# Designing a minibinder against a molybdopterin converting factor

A small helical protein that binds across β-strands has to satisfy several kinds of chemistry at once. On the molybdopterin converting factor from Planctomycetota, the site combined exposed hydrophobic side chains, a cluster of arginines, and a loop rich in asparagine and glycine. All structures and binding outcomes described here were computed, not measured.

Target sequence: MKIMLINNNGAGFADYVDVTEGTTAQDLFHKHIPHGHPGDYLIRVNRLPVTANQVLVAGDRVSLTPTKIEGARHAA

Starting binder sequence: NELVEELEKVIEDAGNDPDEVRSGALEFGAIMKDAIRKNPKKFGSKMPDYHKMMVRKMNKEIAKLAKDPKKATRKILKLMREYLAKVKKVLQ

Folding the sequences together gives this model.
Amino acid sequence: MKIMLINNNGAGFADYVDVTEGTTAQDLFHKHIPHGHPGDYLIRVNRLPVTANQVLVAGDRVSLTPTKIEGARHAA
Amino acid sequence: NELVEELEKVIEDAGNDPDEVRSGALEFGAIMKDAIRKNPKKFGSKMPDYHKMMVRKMNKEIAKLAKDPKKATRKILKLMREYLAKVKKVLQ
Repeated sequence: MKIMLINNNGAGFADYVDVTEGTTAQDLFHKHIPHGHPGDYLIRVNRLPVTANQVLVAGDRVSLTPTKIEGARHAA
Repeated sequence: NELVEELEKVIEDAGNDPDEVRSGALEFGAIMKDAIRKNPKKFGSKMPDYHKMMVRKMNKEIAKLAKDPKKATRKILKLMREYLAKVKKVLQ
């Protein structure tokens, strides 16, 4: 089934991807960001925040937005 | 036309929110990249270069979102509307 994946990491990337039925948001995340942690991202399906366990369906729009973007926390 | 309607929906759903406009611009680019790849004769020989130029312009404004979110958001929306107008012309 086809999903629109929008990866907002860095400069950003979006494309259609094929996944198997029963794929969750976490499965999609790990396939495309294998070295990242889902907890560092806001995961939305069809513009609504979801938990990583959200099961995807054909035609879903999935966006991954890093939550670490900010200016305020550089001084540690 | 399904493509035009889909692109209009991307712009409408983005609204004025900087994060949604950023995601919308990336989505717009992906939709057009796929459309051009699947039927290059429908869009003409100049459309691939036009696409690259418009994506580059949108990415440049996306890079400015952190410093001036209002202005960059407005410019990204303008670029998407400009690209959509081009698509409408090419498909008519």

The 92-residue binder initially relied mostly on helix 2. Its R22 and S23 hydrogen-bonded to the target's N8–G12 loop, while L26, E27 and A30 lay against a surface formed by target M4, I6, G12 and A14. Salt bridges joined binder D13 to target R47, E27 to R47 and R61, and K33 to D15. Every replacement below was made in the binder, starting from the running best.

## Trial 1: R22K/A85K

Due to R22K/A85K, the predicted interaction was reinforced. On helix 2, R22 had hydrogen-bonded to target N8 and the backbone of N8 and G10. K22 kept the backbone bonds and packed against N8, plausibly because a flexible lysine fits well among loop carbonyls. Position 85, on helix 4, made no steady target contact before or after. Neither replacement was isolated, and both were carried forward.

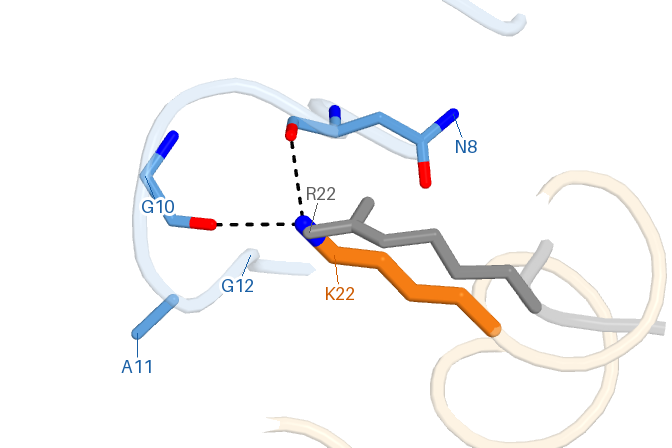
R22K beside target N8, G10, A11 and G12, with the old side chain gray, the new one orange and target residues blue. The close-ups each come from a single predicted structure, whose polar contacts are dashed; the text goes by what most predictions agree on, which may be fewer bonds.

## Trial 2: S23M/N59R/E61N

Evaluated together, S23M/N59R/E61N gave a binder predicted to bind more strongly than the running best. S23 had hydrogen-bonded to target N8, whereas M23 packed against both I6 and N8, perhaps usefully covering exposed hydrophobic surface. On helix 3, R59 newly grazed target A11 and G12, while position 61 stayed clear. The credit could not be divided, and all three were kept.

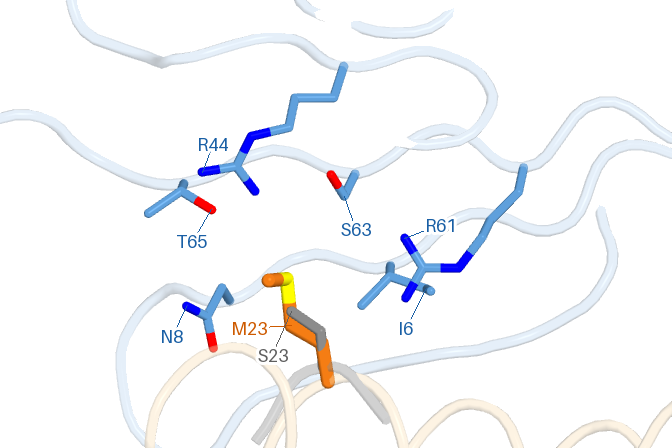
S23M with target I6, N8, R44, R61, S63 and T65.

## Trial 3: K22L/I31M

K22L/I31M versus the running best: far weaker in the prediction. Leucine could not donate the hydrogen bonds that K22 had made to the target loop, and only brushed N8 and A11. M31, on helix 2, remained marginal like I31, and the salt bridge from binder D13 to target R47 disappeared. The lost loop bonds were a likely cause, though not an isolated one.

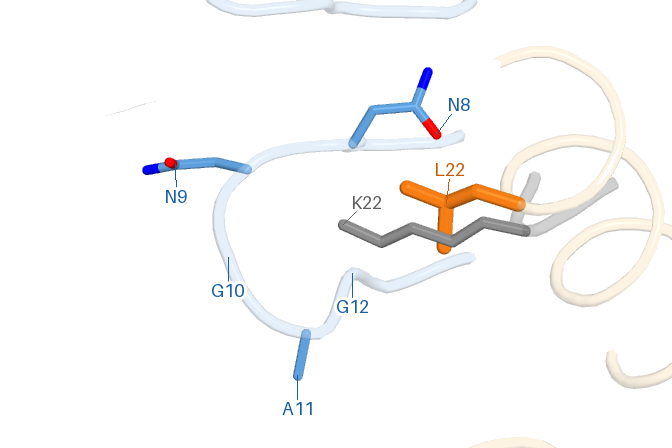
K22L beside target N8, N9, G10, A11 and G12.

## Trial 4: E20D/I31L

Predicted binding with E20D/I31L worsened. In the running best, E20 on helix 2 formed salt bridges with target R44 and R47. The shorter D20 kept the charge but scarcely reached R44. L31 packed against target M4 and R61, where I31 had made only glancing contacts. Either replacement could have been responsible.

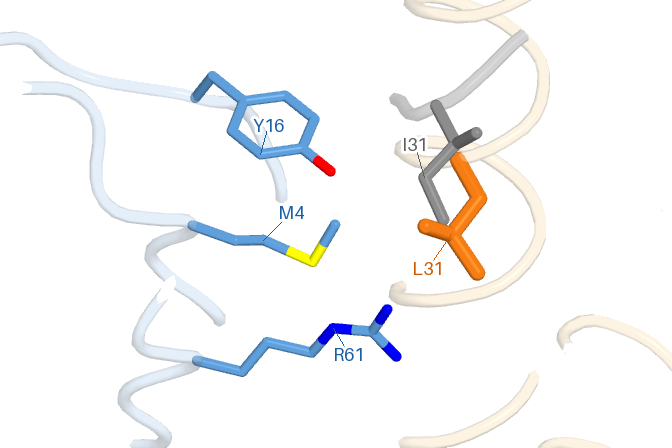
I31L with target M4, Y16 and R61.

## Trial 5: D13N

Due to D13N, the modelled interaction was undermined. D13, on helix 1, had packed against target R47 and formed a salt bridge with it. N13 kept the packing and made a backbone hydrogen bond instead. Because the two side chains are similar in size, the result suggested that the negative charge mattered.

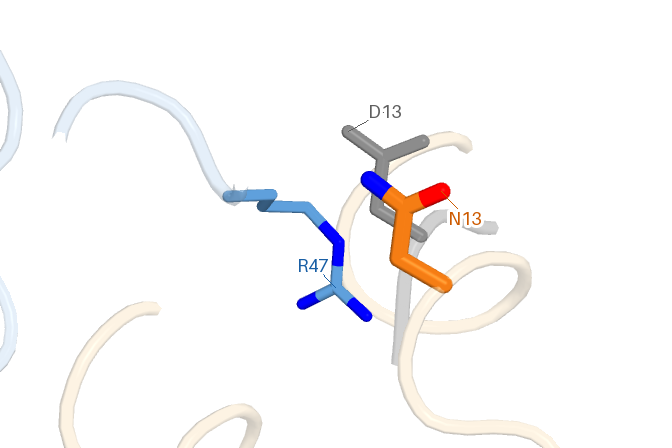
D13N beside target R47.

## Trial 6: D13E

When D13E was evaluated, the binder was predicted to bind about as strongly as the running best. E13 preserved both the packing and the salt bridge with target R47, so this position apparently tolerated extra length provided the charge remained. D13 was retained.

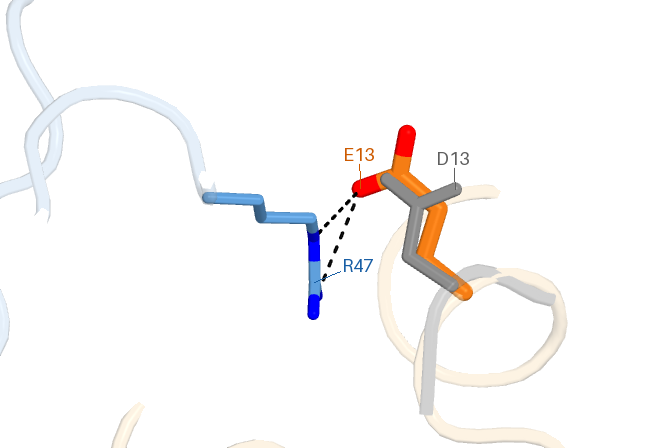
D13E beside target R47.

## Trial 7: I31L

I31L alone versus the running best: weaker, as computed. L31 packed against target M4, which I31 had only skimmed, while binder E27 lost its own contact with M4. Leucine may have disturbed its neighbor, although the contacts gave no clear explanation. Since I31L was unfavorable by itself, the decline in trial 4 could not be pinned on E20D.

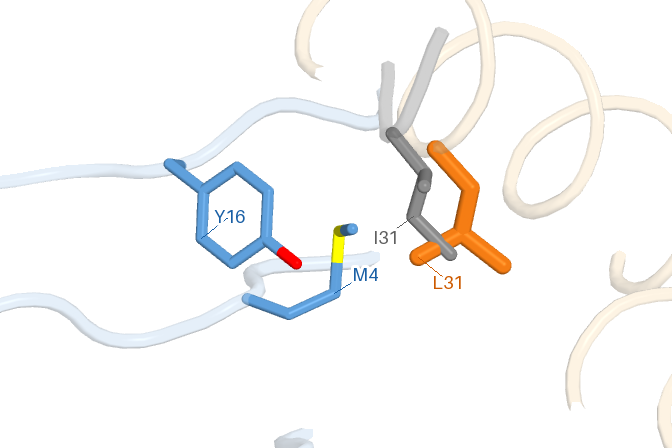
I31L with target M4 and Y16.

## Trial 8: L26K

Predicted binding with L26K worsened sharply. L26 had rested on target G12. K26 added packing against I6 and F13 and hydrogen bonds to the backbone of N7, G10 and G12, while binder K22 stopped packing on N8. The new contacts may not have repaid the cost of burying a charge and rearranging the fit around the loop.

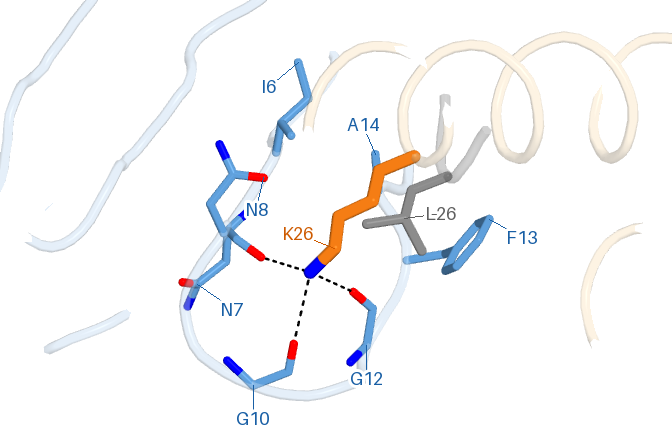
K26 replacing L26 among target I6, N7, N8, G10, G12, F13 and A14.

## Trial 9: L26F

Due to L26F, the predicted interaction was severely undermined. F26 reached beyond target G12 to I6, N8 and F13, but K22 lost its bond to the G10 backbone and D13 its salt bridge with R47. As with lysine, binder V55 and M58 came against target F13. Both replacements thus seemed to shift a fit that suited leucine, and in neither case did added contacts help.

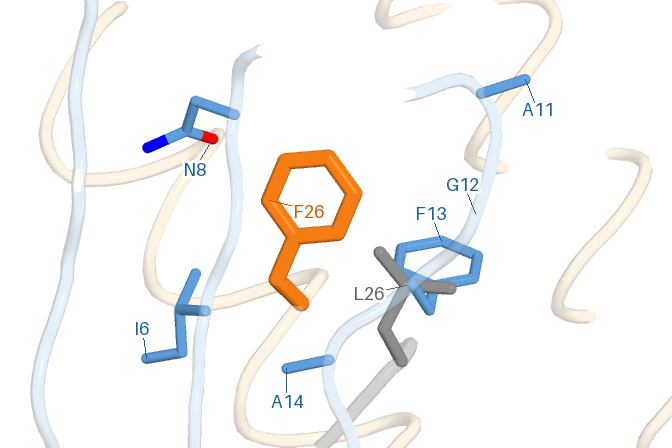
L26F among target I6, N8, A11, G12, F13 and A14.

## Trial 10: E20Q

Evaluated next, E20Q gave a binder expected to bind more weakly than the running best. Q20 exchanged the salt bridges with target R44 and R47 for a hydrogen bond to R47, and binder D13 also lost its salt bridge. Glutamine keeps glutamate's length, which pointed to charge as the missing feature.

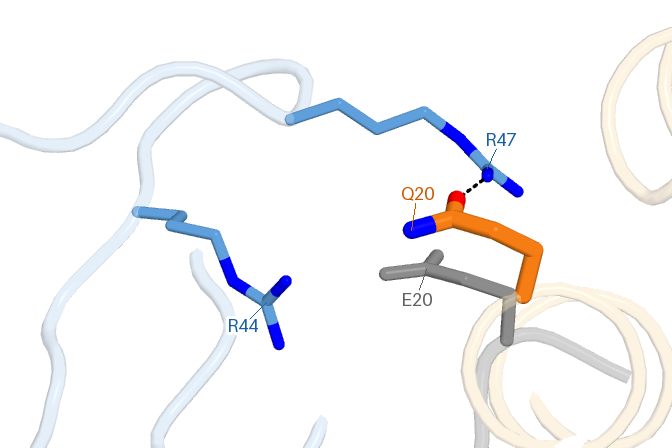
E20Q with target R44 and R47.

## Trial 11: E20L

E20L versus the running best: much weaker in the model. L20 had no steady target contact in place of the two salt bridges. Farther along the helix, M23 lost its packing on target I6, and E27 on M4 and R61. Leucine offers arginine neither charge nor hydrogen bonds, which may explain why it fared worse than glutamine.

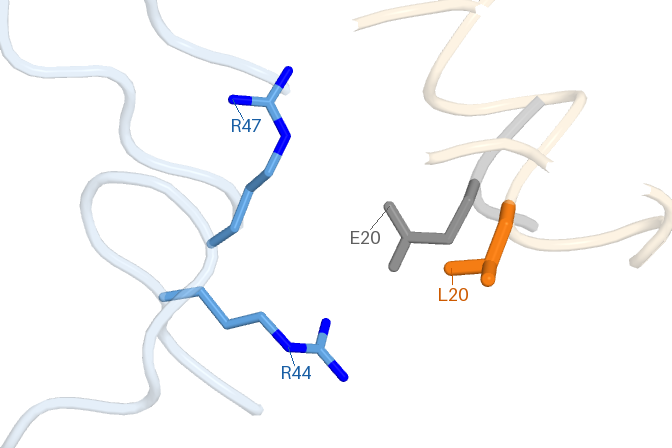
E20L with target R44 and R47.

## Trial 12: A30Y

Computed binding with A30Y worsened greatly. A30 had sat against target M4 and A14, but the tyrosine variant could not be placed reliably on the target. A large ring probably had no room where the helix approached the strands so closely.

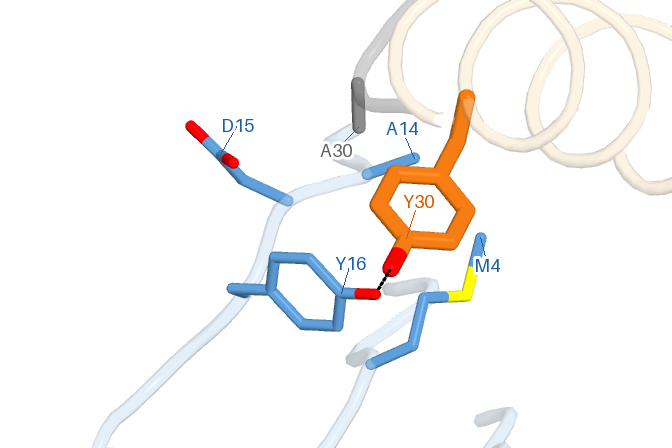
A30Y near target M4, A14, D15 and Y16.

## Trial 13: E20L/M23R/A30S

Due to E20L/M23R/A30S, the predicted interaction was badly undermined, and no dependable binding arrangement emerged. The replacements removed the acid facing target R44 and R47, put a positive charge where methionine had covered I6, and added a hydroxyl beside M4 and A14. E20L alone had already been very costly, so little could be concluded about the other two.

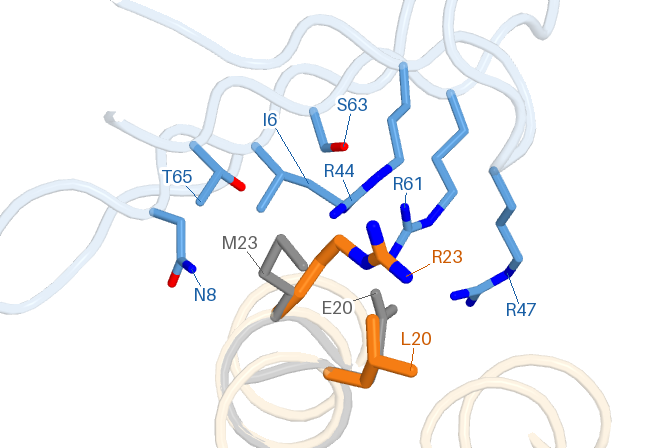
M23R and E20L, with the variant laid onto the earlier design's pose, near target I6, N8, R44, R47, R61, S63 and T65.

## Trial 14: K22Y/A30I

On evaluation, the K22Y/A30I binder was predicted to bind far more weakly than the running best. Its position on the target was too uncertain for contacts to be read. Tyrosine removed the amine that had bonded to the loop, and isoleucine added bulk facing target M4 and A14. Crowding would agree with the A30Y result, but either replacement might have sufficed.

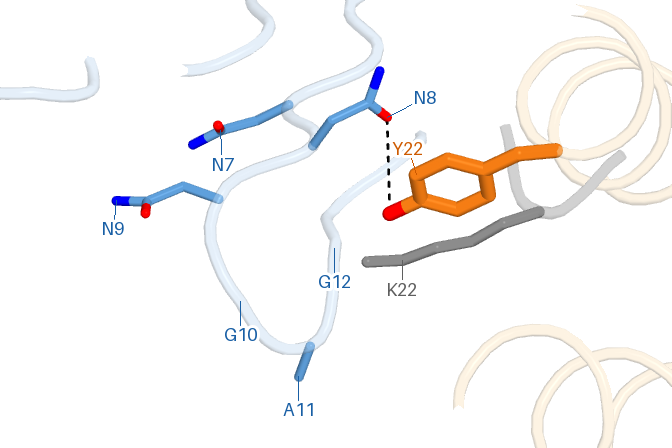
K22Y near target N7, N8, N9, G10, A11 and G12.

## Trial 15: E6H

E6H versus the running best: stronger, according to the prediction. Position 6, on helix 1, only grazed target Y16 as either glutamate or histidine, so the contacts did not explain the gain. E6H was carried forward.

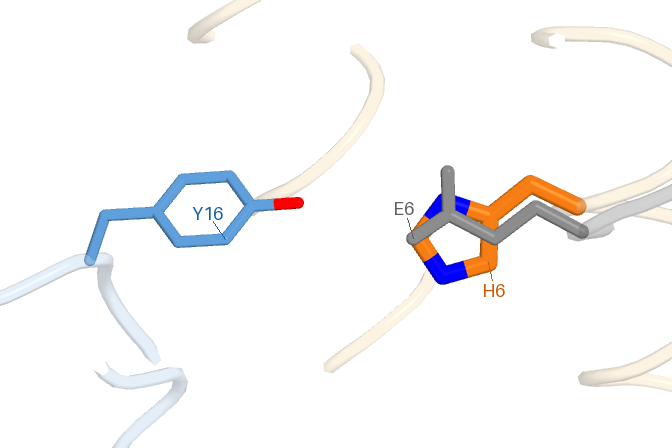
E6H beside target Y16.

## Trial 16: D13K/K22Q

Modelled binding with D13K/K22Q worsened markedly. K13 still packed against target R47, but set a positive charge where the salt bridge had been. Q22 kept the bonds to the backbone of N8 and G10 while losing lysine's other contacts with N8. Repulsion would fit the earlier results at position 13, though the two effects were not separated.

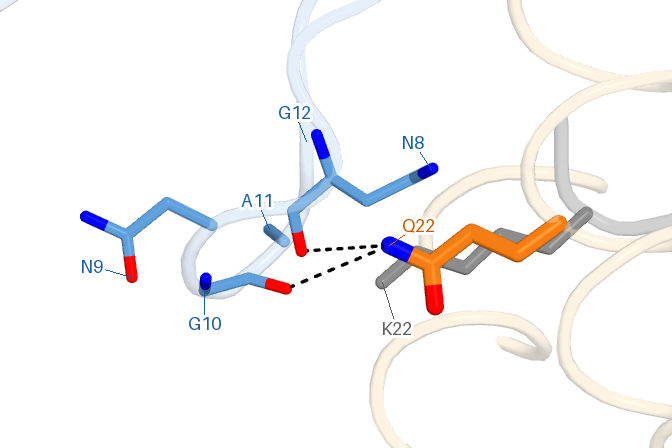
K22Q beside target N8, N9, G10, A11 and G12.

## The overall best design

The best design came from trial 15 and carried E6H/R22K/S23M/N59R/E61N/A85K. It was predicted to bind far better than the starting binder, with a confidently modelled interface.

Final binder sequence: NELVEHLEKVIEDAGNDPDEVKMGALEFGAIMKDAIRKNPKKFGSKMPDYHKMMVRKMRKNIAKLAKDPKKATRKILKLMREYLKKVKKVLQ

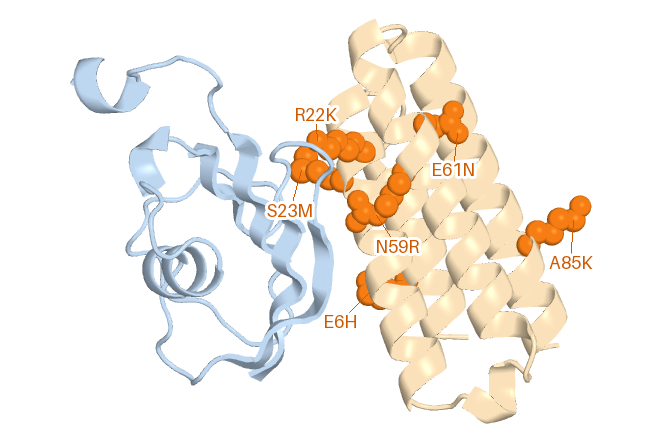
The final complex, with the target pale blue, the binder pale orange and side chains that differ from the start as orange spheres.

## What this target wants from a binder

The predictions favored acids facing the target's arginines: aspartate or glutamate at binder position 13, and glutamate at 20, both paired with R47 in the final model. At the loop, they favored lysine at 22 bonding to N8 and G10, with methionine at 23 covering I6 and arginine at 59 reaching the G12 backbone, although none of these three was tested alone.

Along the rest of helix 2, the preferred residues were leucine at 26 over target G12, a small alanine at 30 against M4 and A14, and isoleucine at 31. Binder E27, K33 and D34 formed salt bridges with target R61, D15 and K2, respectively, but were never varied. Histidine at 6 was favored for reasons that remained unclear.

The models argued against removing the negative charge at 13 or 20, placing lysine or phenylalanine at 26, and adding bulk at 30. They also gave no support to extra contacts gained at the expense of the existing salt bridges and loop interactions.